Target, a putative quinol monooxygenase from Rhizobium: MVRLKIHPGKLDEFKRIAADSIRVAREKDTGTIRYDIFLNDNETEAVVYEEFANPAARLEHLANLDGNVAGMLAIVDMQAVVSF

Starting binder, a nanobody: EVQLVESGGGLVQAGGSLRLSCAASGFSISNSLLYWYRQAPGKEREWVAAIMLGGSTYYADSVKGRFTISRDNSKNTVYLQMNSLKPEDTAVYYCNVLHLDSQANLQPYWGQGTQVTVSS

In silico complex, binder last:
């Protein structure tokens, strides 16, 4: 699970990139088990629920998103992630 | 111990150039997404440039054609070459590294920043 704080004024850009990223993951990823993005009630933070079959699947996912990851991470602050 | 140390900032005349460095220790930048941000006094931090894992580079519109992000994996260092500097580029510049750990999670690290001042 990844927590993101959306930069002020960037919500519409975030939603556009998030929607496109979900579509790309659905269409191109081969090892992604889950890739879901949820906003809090105030639409100031997002939670990304992601699950991959293995570390190589995460690398494939990042490569498939490429510019979408670059654009998303430019407009959010990412919290540290705890892996299980 | 993970550290990011920025250097190369300073005072420069408009139209001049600077090269910023961000030296990483405690992890390899070859498995990382590499970002530069800047923050002017009283303003929100803004993104400047990025290198993705595959080597693709991206830039904010305000710096395209003037700034170049690069890396040297052998020195574990990220660079920002800044040309044609303008007074509007005055800010503290931060490197941000999103390291892909052995569990395939991105771990964010920030440097302490280096001041760039562009005089008119």

The site was mainly a helical surface between target P55 and A74, with strand residue M78 alongside. It was largely nonpolar, but included R58, N64 and D66. Residues are numbered sequentially along each chain, not by an antibody scheme. All structures and shifts in binding were computed, not measured. Each step changed the best binder so far, called the reference.

## Step 1: N31T, Y35L, G54R, Q103N

Modelled with the target, this variant was seemingly a stronger binder, and it became the reference. In CDR1, L35 kept tyrosine's packing against target L73 but gave up its hydrogen bond to the A70 backbone. In CDR2, R54 reached target A63, where glycine had made no lasting contact. Positions 31 and 103 stayed off the interface. No single change could be credited.

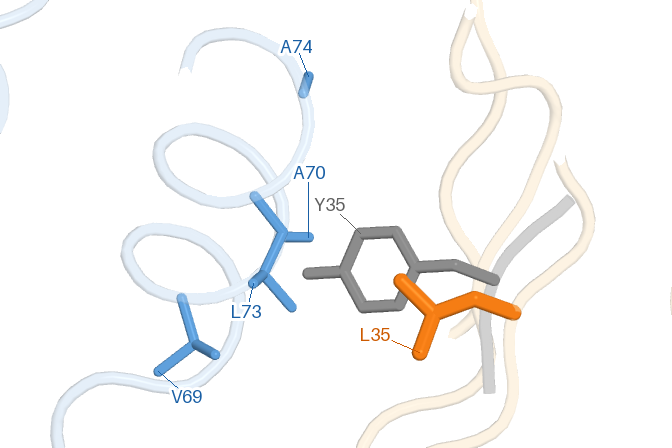
Y35L beside target V69, A70, L73 and A74, with the old side chain gray, the new one orange and target residues blue. Dashes in these pictures mark polar contacts in a single prediction; a bond that most other predictions lack is treated as absent in the text.

## Step 2: L106A

Against the reference, L106A lost on predicted affinity. This CDR3 leucine had only grazed target L62 and V81, and alanine reached neither. Binder S56 also lost its hydrogen bond to target D66, among other shifts. The short side chain probably left nonpolar surface uncovered.

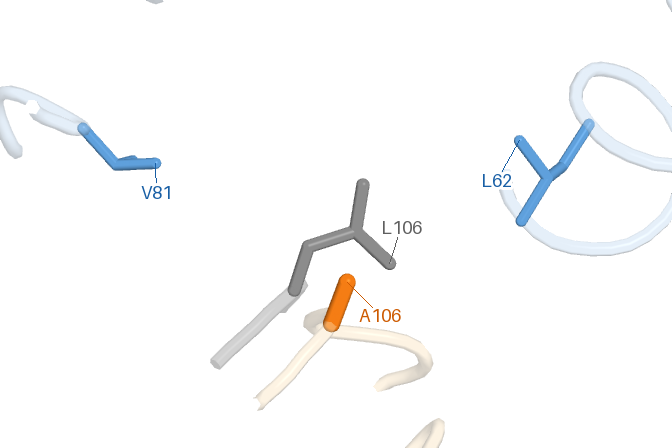
L106A with target L62 and V81.

## Step 3: L35Y

Restoring tyrosine made the predicted interaction much weaker. Leucine had rested against target L73, whereas the variant could not be placed reliably. This isolated reversal supported leucine here, perhaps because it fitted better than a bulky ring.

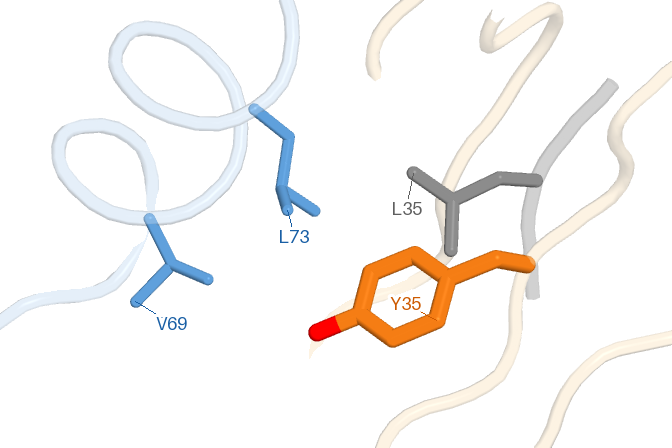
L35Y near target V69 and L73.

## Step 4: L106M

Predicted binding improved with L106M, which was carried forward. Methionine packed against target L62 and M78, suggesting that a longer, flexible chain reached surface that leucine and alanine could not. Binder Y37 and L98 lost contacts with target L73, but they had also done so with L106A, so those losses did not explain the difference.

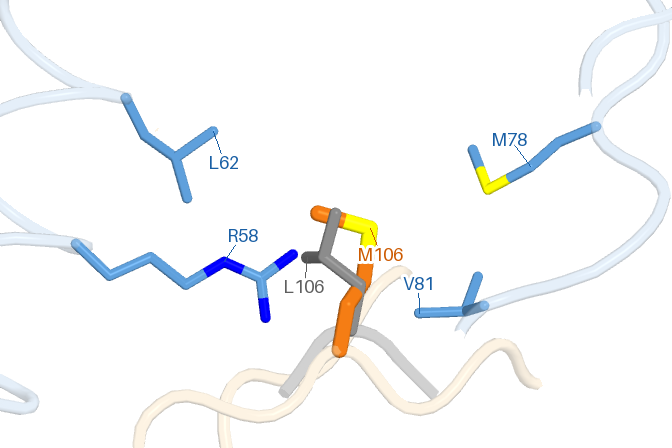
L106M among target R58, L62, M78 and V81.

## Step 5: L35Y, R54A, L98I, N103G

With these changes, the binder was predicted to engage the target less readily. Y35 still met target L73, and I98 in CDR3 gained M78, but A54 no longer reached A63. Binder L100 and M106 lost target L59 and L62, respectively, and framework E44 approached the like-charged target D77. Any of these losses, or the repulsion, may have contributed.

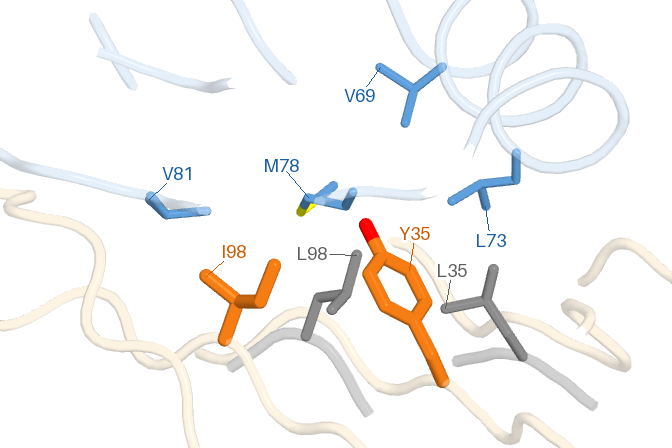
L35Y and L98I with target V69, L73, M78 and V81.

## Step 6: Y58E

The modelled Y58E variant appeared to be a far weaker binder. This CDR2 tyrosine had hydrogen-bonded to target D66 and the G67 backbone while lying against D66, G67 and A70. Glutamate yielded no dependable complex, plausibly because it removed the ring and brought negative charge toward D66.

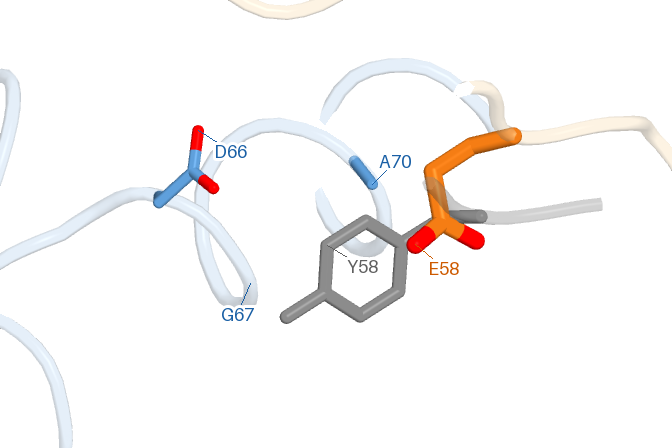
Y58E near target D66, G67 and A70.

## Step 7: L33T, L98A, N105K

This variant fell far behind the reference in predicted affinity. The original residues had lightly touched target V69, L73 and R58, respectively, and no credible binding arrangement emerged without them. Smaller side chains at 33 and 98, or lysine near the positive R58, might have been responsible.

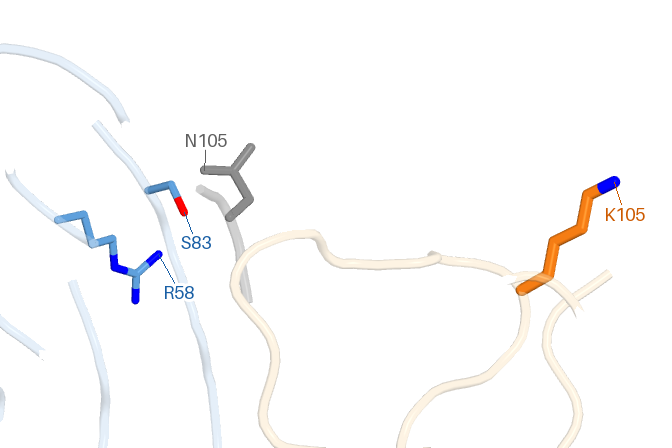
N105K, overlaid on the earlier design's pose, with target R58 and S83.

## Step 8: I29V, L33M, L98I, N103L

Relative to the reference, these changes weakened the predicted interaction. M33 packed against target V69, I98 covered L73 and M78, and binder R45 gained a salt bridge to target D77. Positions 29 and 103 remained peripheral. As in step 5, however, binder L100 and M106 lost target L59 and L62, which may have outweighed the gains.

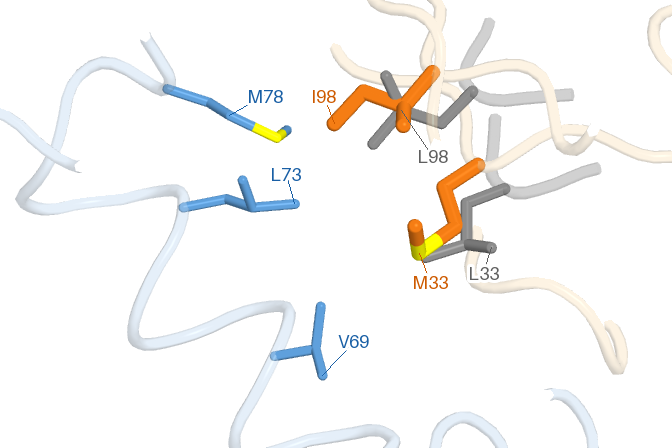
L98I and L33M with target V69, L73 and M78.

## Step 9: L98I, S102E, P108Q

Predicted binding improved, and all three CDR3 changes entered the reference. I98 packed against target L73 and M78, where leucine had only brushed L73. Q108 lay against target M78 and hydrogen-bonded to its backbone, which proline's side chain cannot do. E102, like serine, just skimmed target P55. Binder Y37 regained its hydrogen bond to the target L73 backbone. The individual contributions were not separated.

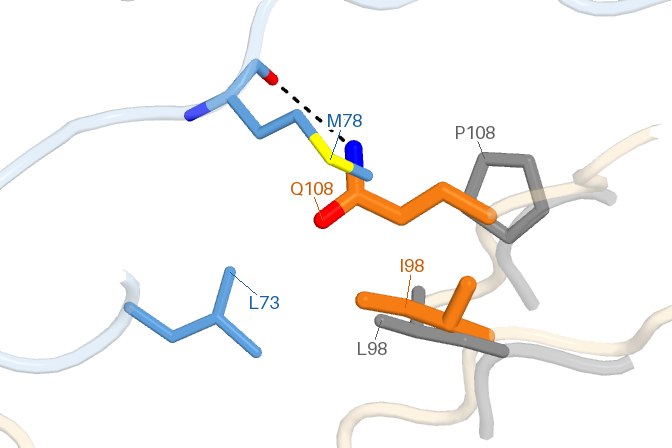
L98I and P108Q beside target L73 and M78.

## Step 10: Y58L

Carrying Y58L, the binder was expected to bind much less readily. Tyrosine's hydrogen bond and packing around target D66 gave way to an uncertain placement of the binder. Leucine is uncharged, so repulsion alone was unlikely to explain this position's sensitivity.

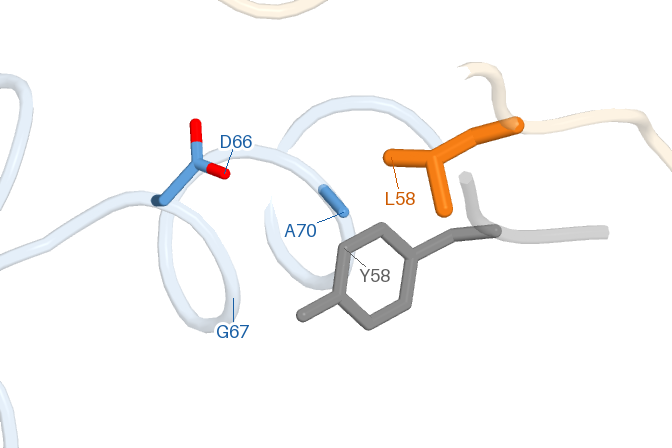
Y58L near target D66, G67 and A70.

## Step 11: R54H

In the modelled complex, R54H seemed a weaker binder. Arginine in the current reference both packed against target A63 and hydrogen-bonded to N64. Histidine kept only the packing, probably being too short to make both contacts.

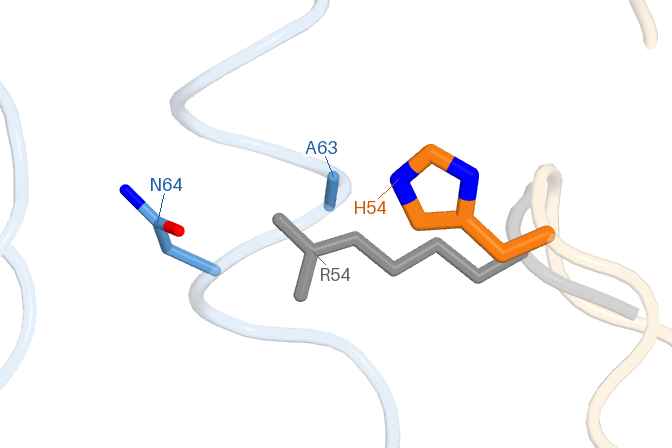
R54H with target A63 and N64.

## Step 12: R54A, N103G, Q107Y, Q108P

Against the reference, this variant lost heavily on predicted affinity. A54 gave up target A63 and N64, while P108 packed against M78 and A80 without the backbone hydrogen bond. Y107 and G103 made only glancing contacts, and binder L100 lost target L59. The added packing apparently did not compensate.

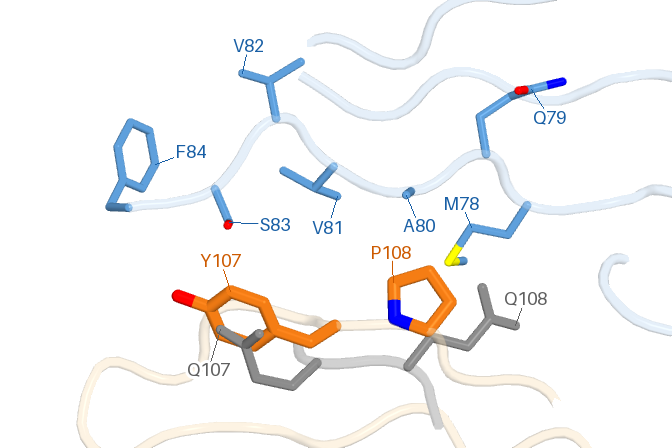
Q108P and Q107Y along target residues M78 to F84.

## Step 13: Y58V

Y58V made the predicted interaction far weaker. Valine retained target A70 but lost D66 and G67. Binder Y37 and Q108 also lost their hydrogen bonds to the target backbone. Together with glutamate and leucine, this suggested that tyrosine's ring and hydroxyl helped seat the wider interface.

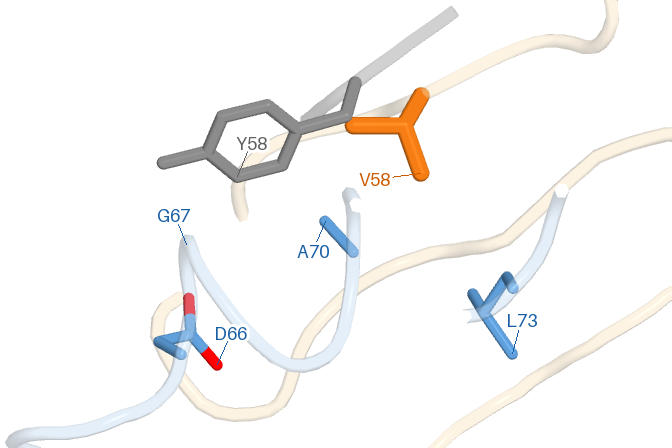
Y58V with target D66, G67, A70 and L73.

## Step 14: L33F, L53Y, I98L, N105Y

Predicted binding worsened sharply. Yet F33 packed against target L62 and V69, and Y105 reached F84. In CDR2, Y53 kept leucine's contact with target L62 and added packing and backbone hydrogen bonds at L59 and A63. L98 kept isoleucine's partners, although binder Q108 lost its packing on target M78. The contacts did not account for so large a decline.

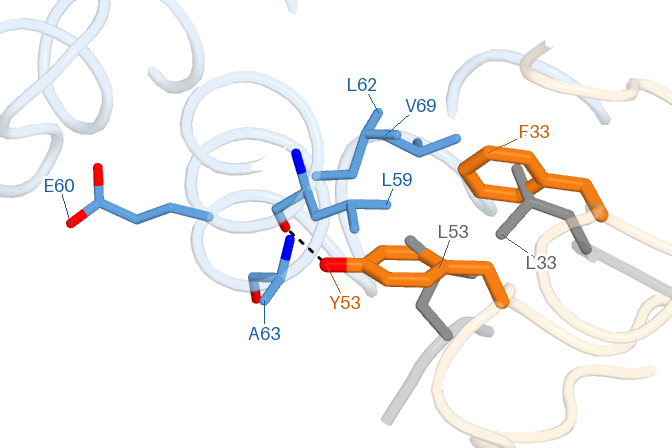
L53Y and L33F with target L59, L62, A63 and V69.

## Step 15: L33T, L35F, E102D, Q108I

With this set, the binder was predicted to bind far less readily. F35 spread from target L73 onto V69 and A70, while binder M52 lost V69 and binder I98 lost M78. I108 kept the packing on target M78 but not the hydrogen bond. T33 and D102 touched only lightly. Crowding by the ring or the missing bond could have contributed.

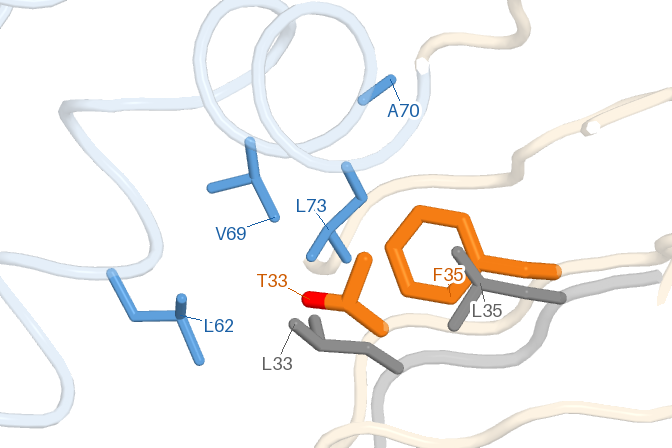
L35F and L33T among target L62, V69, A70 and L73.

## Step 16: L33G, L35F, Y58D, A104F

This variant was modelled as a far weaker binder, with no trustworthy placement. A104 in CDR3 had nestled against target P55, R58 and L59, with a backbone hydrogen bond to R58, so phenylalanine may not have fitted. The set also replaced binder L33, L35 and the sensitive Y58, leaving the cause unresolved.

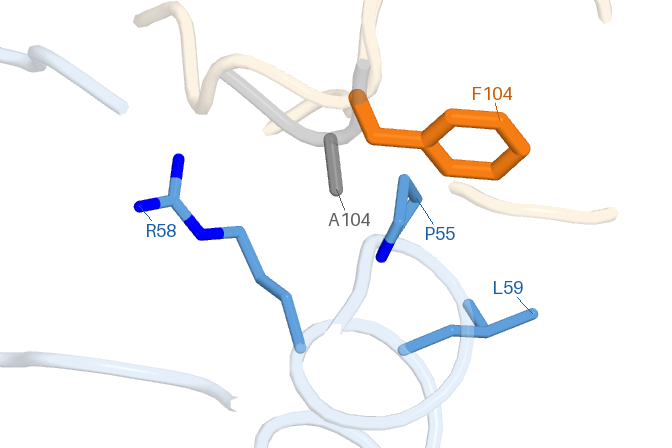
A104F near target P55, R58 and L59.

## What the predictions favored

The best design came from step 9 and carried N31T, Y35L, G54R, L98I, S102E, Q103N, L106M and P108Q. Its predicted binding was far better than the start's, with moderate confidence in the interface.

Best design: EVQLVESGGGLVQAGGSLRLSCAASGFSISTSLLLWYRQAPGKEREWVAAIMLRGSTYYADSVKGRFTISRDNSKNTVYLQMNSLKPEDTAVYYCNVIHLDENANMQQYWGQGTQVTVSS

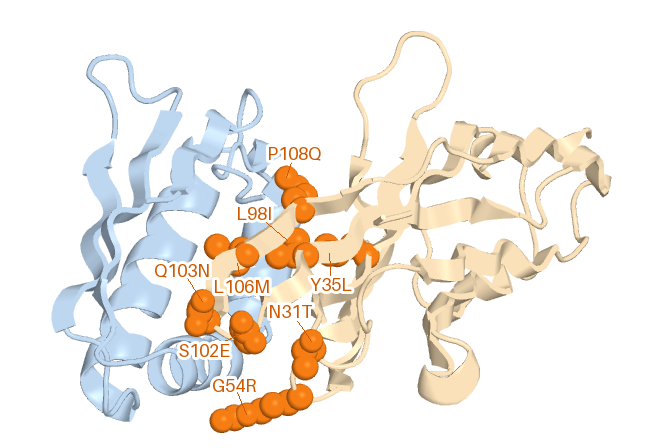
The whole complex, with the target pale blue, the binder pale orange and side chains differing from the start as orange spheres.

Single changes gave the clearest guidance. The predictions favored binder Y58 against target D66, G67 and A70, the long hydrogen-bond donor R54 at A63 and N64, and aliphatic L35 against L73. They also preferred methionine at binder 106, although its packing on target L62 and M78 was not a steady feature of the best design.

Support was less direct for nonpolar I98 over target L73 and M78, polar Q108 at the M78 backbone, and small A104 beside R58. Unchanged binder W47, M52, L53 and L100 covered the helical surface, while Y37 and S56 added hydrogen bonds.

The predictions argued against replacing binder Y58, shortening residues 54 or 106, or placing an aromatic ring at 35. Extra contacts were no guarantee: the favored pattern was moderate-sized nonpolar side chains on the helices, with hydrogen bonds to target N64, D66 and exposed backbone preserved.